The starting design was a nanobody that sat against a ribosomal protein acetylating enzyme from Fructilactobacillus florum, mainly through its CDR3 loop. All structures and binding effects described here were predicted by computation, and none was measured in a laboratory.

Target sequence: MSPIKIDHELSLRLPDVASDAPALFAQLAASRTTIAKWLPWADQITSPEQEATFLRMSKQDRGLLLVITADQRPVGMVSFNRFMNEQREAEVGYWLGNQVTGRGIMHRSLQALCEYGFANYPLEKIWVKVAVDNVASNAVVRGAGFQLKTVKPQALELHGRFHDENWWLLQATDFKPKRVSEKG

Starting nanobody: QVQLQESGGGTVQPGGSLKLSCSAAPEYDIGFRTMGWFRQAPGQEREFVAGIKGGGGSTYYADSVKGRFTISRDNAMNAVYLQMNSVKAEDTAVYYCAASRRANEGWEERFYLYWGQGTQVTVSS

A model of the two together, with the target as the first chain:
Amino acid sequence: MSPIKIDHELSLRLPDVASDAPALFAQLAASRTTIAKWLPWADQITSPEQEATFLRMSKQDRGLLLVITADQRPVGMVSFNRFMNEQREAEVGYWLGNQVTGRGIMHRSLQALCEYGFANYPLEKIWVKVAVDNVASNAVVRGAGFQLKTVKPQALELHGRFHDENWWLLQATDFKPKRVSEKG
Amino acid sequence: QVQLQESGGGTVQPGGSLKLSCSAAPEYDIGFRTMGWFRQAPGQEREFVAGIKGGGGSTYYADSVKGRFTISRDNAMNAVYLQMNSVKAEDTAVYYCAASRRANEGWEERFYLYWGQGTQVTVSS
Repeated sequence: MSPIKIDHELSLRLPDVASDAPALFAQLAASRTTIAKWLPWADQITSPEQEATFLRMSKQDRGLLLVITADQRPVGMVSFNRFMNEQREAEVGYWLGNQVTGRGIMHRSLQALCEYGFANYPLEKIWVKVAVDNVASNAVVRGAGFQLKTVKPQALELHGRFHDENWWLLQATDFKPKRVSEKG
Repeated sequence: QVQLQESGGGTVQPGGSLKLSCSAAPEYDIGFRTMGWFRQAPGQEREFVAGIKGGGGSTYYADSVKGRFTISRDNAMNAVYLQMNSVKAEDTAVYYCAASRRANEGWEERFYLYWGQGTQVTVSS
């Protein structure tokens, strides 16, 4: 796939294992405490080589894993983690380095991923599932146009504790992709 | 694509023991992945049985099997196991091995991207 250019600053693209693994690891290492709070796997990635292993293995996965670049620098990832093809649904995951939070990067990246997903896959629904207590992530998902569909009690285990989880839904019929022109 | 292969299923008497195995080819390293065993009886939803986090991580068990079943892994063999002791009729099901994308995922079914074909366990006298 060609890179998804969001604007002059921001794009999504497929990973290049050799160049992206060190850069993504650096972002992860600098942001580990914050990321690992909600994504415990971050504690298990302690070297660029482990990130490279993940990126190589992900190329064999059925999902879609994209690097977020800000000013051509890798700063995080956004992905369709699961396709439920019979139901015409997908589930999204993401993370962003601490140094670039608060700039609307994840909001724009999530919108771009969803636009791509509805255009390129036979999807009716896209889900994002977020711990209720993850205030920042819930705000990003709500701002991206997702609607809170249900709260699942004790659905997510993090660091030995179970958390309630918000299940956010975006339907194809409610999504309005960017328009190039409204004049016919 | 990661291909998981279960083995060790069969018929066992109530109170007996059985050991299930799940492995993948060496090029598909599962040692860093969260691995899970799930089961499905006819006419029922698939349910979580036991899980083990990647990188030598913690284990977790469904209440219905806690104290009777033990999950373990052998990274040299690229395999995970489910030791089933003191089996009951309610343990009769098809057992599925499943693997996550990342090392330390939650236990919910949605975190598991790769699934084996399943192995039948039948508890009967």

Residues are numbered sequentially along each chain, without an antibody scheme. In CDR3, R101 through N104 lay along a helical patch containing target P40, W41, Q44 and F54. Binder W107, E108 and F111 met the strand carrying target A155 to E157, binder R110 paired with target E91 and E165, and binder Y114 hydrogen-bonded to target D61. CDR1 and CDR2 played smaller parts.

## Design 1: F111Y

F111Y was predicted to be harmful. Both rings rested against target L156 from CDR3, so the contacts did not explain the cost of the added hydroxyl. The starting nanobody remained the working design.

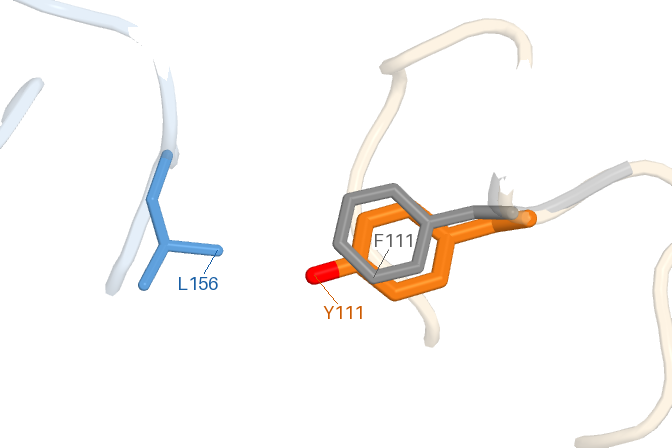
F111Y beside target L156, with the old side chain in gray, the new one in orange and the target in blue. The close-ups each come from a single predicted structure, whose polar contacts are dashed; the text counts only contacts that most of the models share.

## Design 2: R102L

R102L came out behind in the prediction. The arginine had lain against target W41 and F54 and formed a salt bridge with E51, whereas the leucine variant could not be placed reliably. Leucine suits aromatic neighbours in general, but probably lacked the reach or charge needed here.

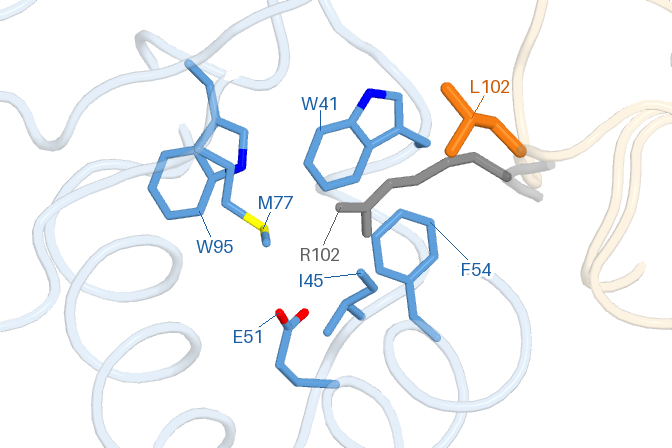
R102L among target W41, I45, E51, F54, M77 and W95.

## Design 3: R102I+R110L

R102I+R110L gave a poorer predicted binder. It removed the charges that had paired with target E51, E91 and E165, and the resulting pose was uncertain. Losing those pairings was a plausible cause, though the cost could not be divided between the substitutions.

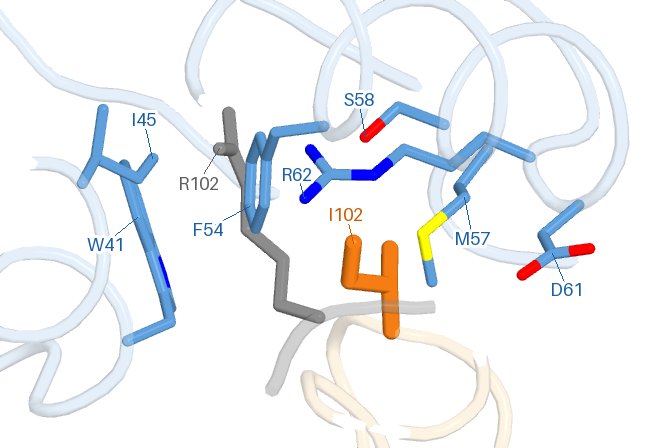
R102I with target W41, I45, F54, M57 and their neighbours.

## Design 4: G55R

G55R was far less likely to bind, by the model. This CDR2 glycine had only grazed target Q44, and the variant found no dependable placement. Arginine may have been too bulky, or the loop may have needed glycine's backbone freedom.

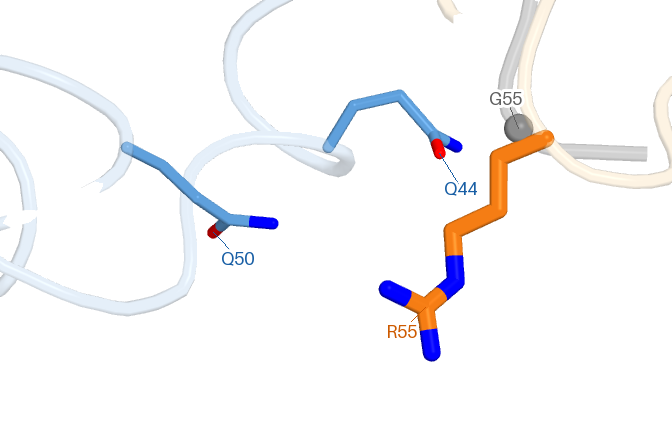
G55R laid onto the earlier design's pose, near target Q44 and Q50.

## Design 5: K53Y

K53Y was predicted to be helpful and entered the working design. The CDR2 lysine had formed a salt bridge with target E157, while the tyrosine held no lasting contact.

Elsewhere, CDR1 engaged the target: binder F32 met I45 and M57, and binder R33 met M57. Binder Y60 and W107 lost their packing against target F162 and E157, respectively, and binder R101 lost its salt bridge to target D61. The benefit therefore seemed indirect, perhaps a shift toward the hydrophobic helical patch.

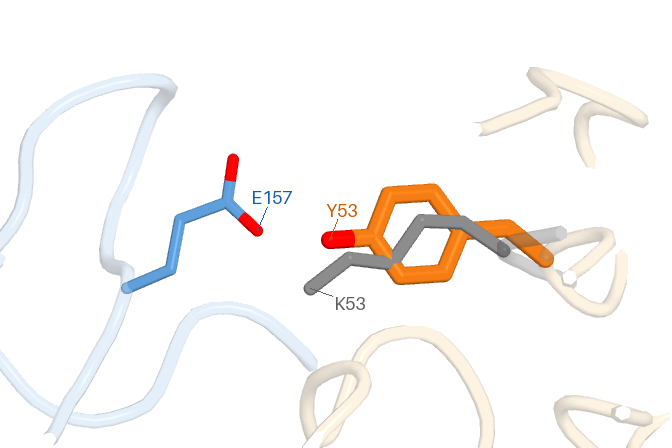
K53Y shown with target E157.

## Design 6: A103P+N104A

A103P+N104A came out ahead in the prediction, and both substitutions were carried forward. Binder A103 had touched target Q44, and proline added W41 and I45. Binder N104 had rested on target P40 and Q44, whereas alanine lay against P40 and W41, with a backbone-to-backbone hydrogen bond to W41.

Binder Y114 also gained contact with target R62, while binder R102 lost its salt bridge to E51. Compact nonpolar residues probably suited this surface, and proline may have stiffened CDR3, but neither substitution was tested alone.

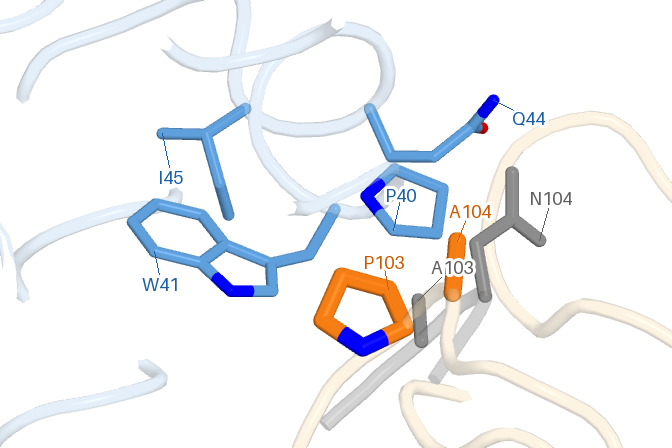
A103P+N104A against target P40, W41, Q44 and I45.

## Design 7: A104S

A104S was a poorer predicted binder than the new working design. Serine kept the backbone bond to target W41 and added hydrogen bonds to the backbone of P40 and W41, but no longer packed against W41. The new bonds may not have repaid the lost packing and the cost of stripping water from a hydroxyl.

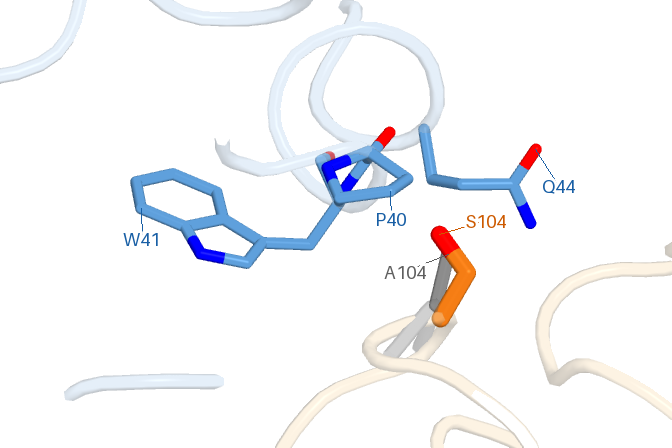
A104S beside target P40, W41 and Q44.

## Design 8: G56A

G56A was predicted to be harmless, finishing about level with the working design, and was not kept. Neither residue at this CDR2 position held a stable contact, which may explain the tolerance, although binder F32 lost touch with target F54.

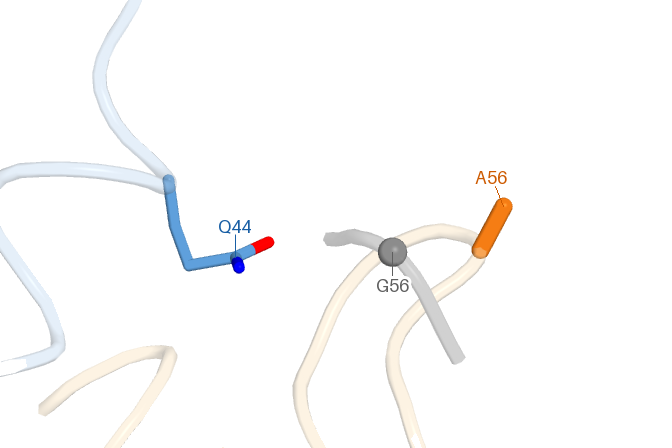
G56A shown with target Q44.

## Design 9: R33H

R33H came out far behind in the prediction. Histidine preserved this CDR1 position's contact with target M57 but lost its salt bridge to D61, as might be expected of a shorter, mostly neutral side chain. Binder F32 also left M57, and binder L113 and Y114 lost contacts with target R62. Gains elsewhere, including a salt bridge from binder R101 to D61, apparently did not compensate.

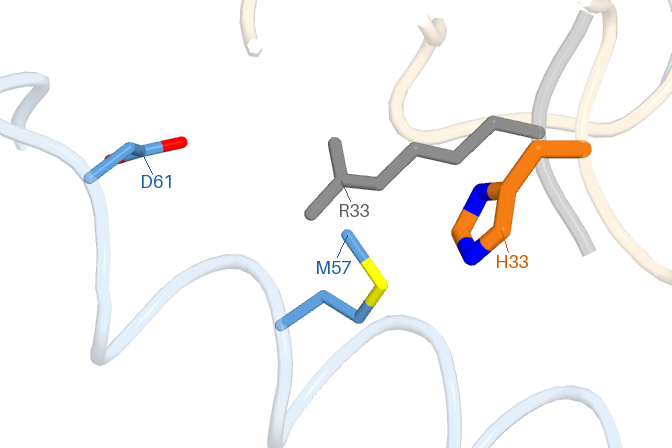
R33H next to target M57 and D61.

## Design 10: F32M+A104S

F32M+A104S was predicted to be very harmful. The phenylalanine had spanned target I45, Q50, T53, F54 and M57, but methionine reached only Q50 and T53. The serine merely brushed target P40, W41 and Q44. Since A104S alone had cost less, losing the broad aromatic ring probably added to the damage.

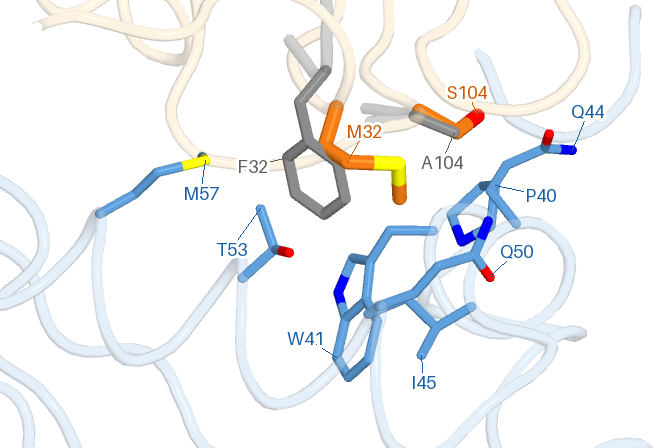
F32M+A104S with target P40, W41, Q44, I45, Q50, T53 and M57.

## Design 11: Y114D

Y114D made binding less likely, by the model. Tyrosine had hydrogen-bonded to target D61 and leaned on D61 and R62. Aspartate gave up those contacts and put a negative charge near D61, which presumably repelled it. The backbone bond from binder A104 to target W41 also disappeared.

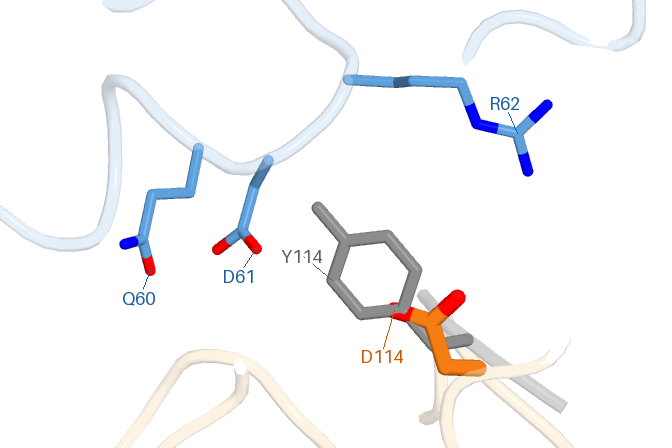
Y114D near target Q60, D61 and R62.

## Design 12: E108D+R110G

E108D+R110G yielded a much poorer predicted binder, with no trustworthy pose. Binder E108 had lain along target A155 and L156 and bonded to the backbone of E157. Binder R110 had touched target R82 and K129, despite their like charges, and paired with E165. Aspartate may have been too short, and glycine may have loosened the loop as well as removing a side chain, but their effects were not separated.

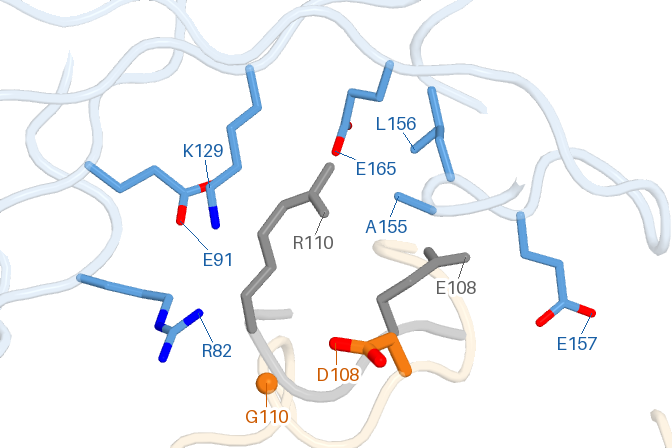
E108D+R110G among target R82, E91, K129, A155 to E157 and E165.

## Design 13: L113Y

L113Y fell far behind in the prediction. Leucine had rested against target D61, with its backbone hydrogen-bonded to R62. Tyrosine instead lay against target N81 and bonded to its backbone, while binder Y114 lost contact with R62. The larger side chain may have drawn this end of CDR3 away from the target loop.

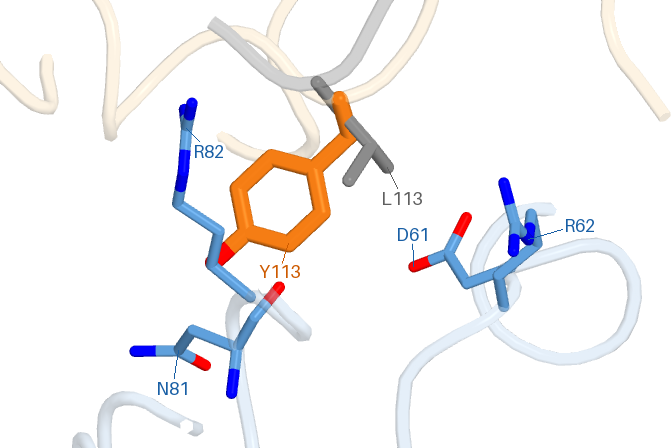
L113Y with target D61, R62, N81 and R82.

## Design 14: L113K

L113K was predicted to be strongly harmful. Lysine also bonded to the backbone of target N81, and again the contacts of leucine and the one between binder Y114 and target R62 were lost. Such similar results from unlike side chains suggested that holding the D61–R62 loop mattered more than reaching N81.

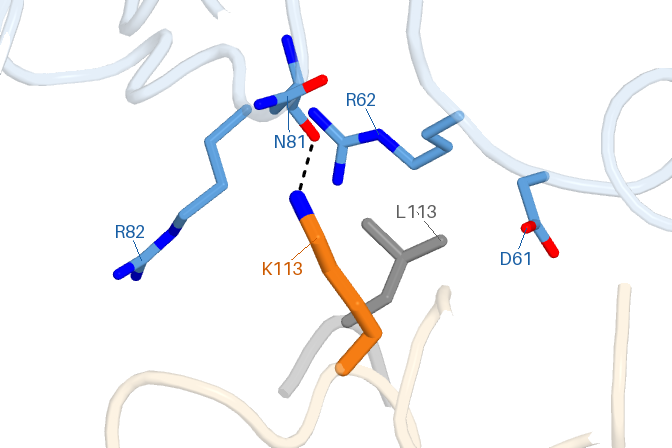
L113K with target D61, R62, N81 and R82.

## Design 15: F32Y+Y53W

F32Y+Y53W was less likely to bind, by the model. Binder Y32 kept only target T53 from the wide footprint of phenylalanine. Binder W53 settled against target P40, which Y53 had only skimmed. A hydroxyl may have fitted poorly in the largely nonpolar patch, though the tryptophan could have shared the blame.

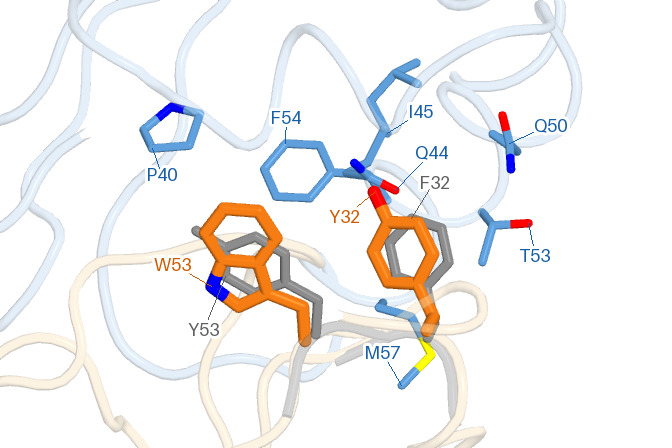
F32Y+Y53W with target P40, Q44, I45, Q50, T53, F54 and M57.

## Design 16: Y53H

Y53H came out about even in the prediction, and the working design kept tyrosine. Its faint contacts with target P40 and Q44 gave way to nothing persistent with histidine. This fitted the idea that K53Y had helped indirectly, with no need for tyrosine in particular.

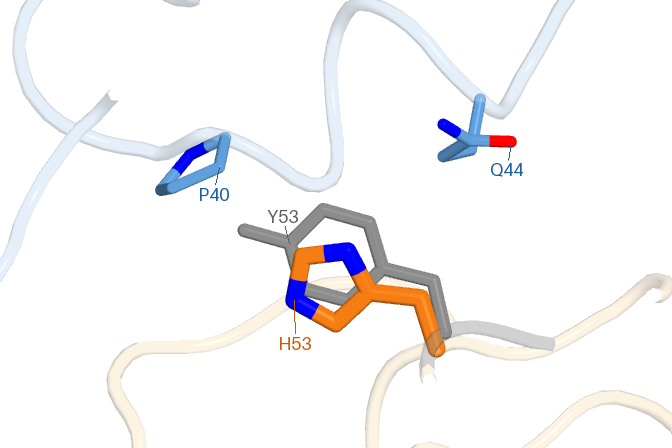
Y53H shown with target P40 and Q44.

## Design 17: R102E

R102E produced a far poorer predicted binder. Arginine had still lain against target W41 and F54, whereas the glutamate variant had no reliable placement. A negative charge probably suited neither those aromatic faces, which tend to favor cations, nor the nearby target E51.

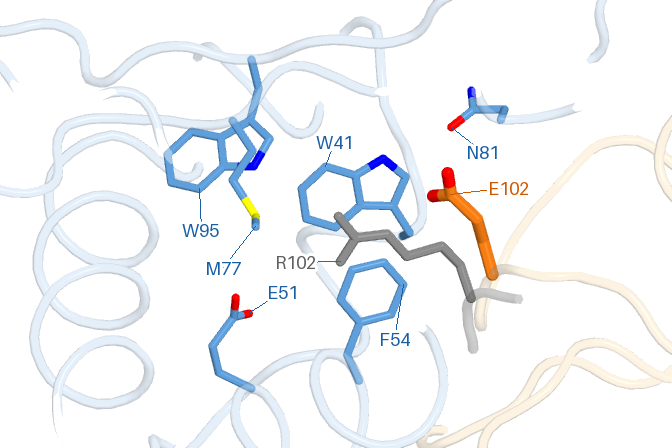
R102E among target W41, E51, F54, M77, N81 and W95.

## What the target wanted

The best design was design 6, carrying K53Y+A103P+N104A. It was a far better predicted binder than the start, and its interface was modelled with confidence.

Final nanobody: QVQLQESGGGTVQPGGSLKLSCSAAPEYDIGFRTMGWFRQAPGQEREFVAGIYGGGGSTYYADSVKGRFTISRDNAMNAVYLQMNSVKAEDTAVYYCAASRRPAEGWEERFYLYWGQGTQVTVSS

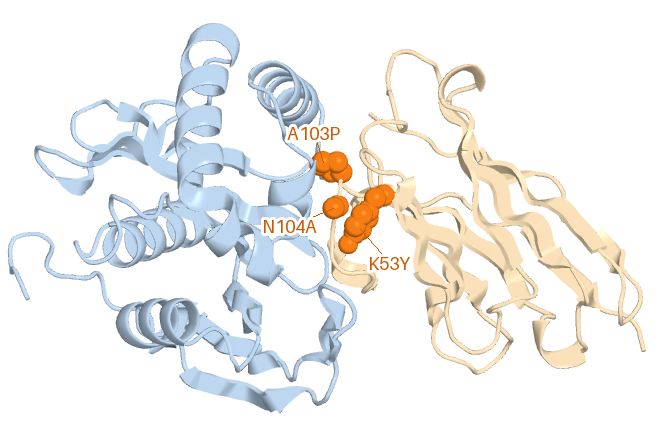
The final complex, with the target in pale blue, the binder in pale orange and the side chains of K53Y, A103P and N104A as orange spheres.

The predictions favored close, largely nonpolar coverage of the target's helical patch, with phenylalanine at binder position 32 against I45, F54 and M57, and compact P103 and A104 around target W41. They favored arginine at binder 102 beside the target's aromatic rings, and at 33 opposite target D61. Binder L113 and Y114 were the preferred partners for the target's D61–R62 loop. Along the strands, the model preferred binder F111 and the long, charged E108 and R110, although those last two were changed only in combinations.

The predictions argued against removing these arginines, placing acids near target E51 or D61, adding hydroxyls at binder 104 or 111, putting long polar side chains at 113, or replacing G55 with arginine. At binder 53, tyrosine or histidine was preferred to a salt-bridging lysine, so an extra polar contact was not by itself a sign of better predicted binding.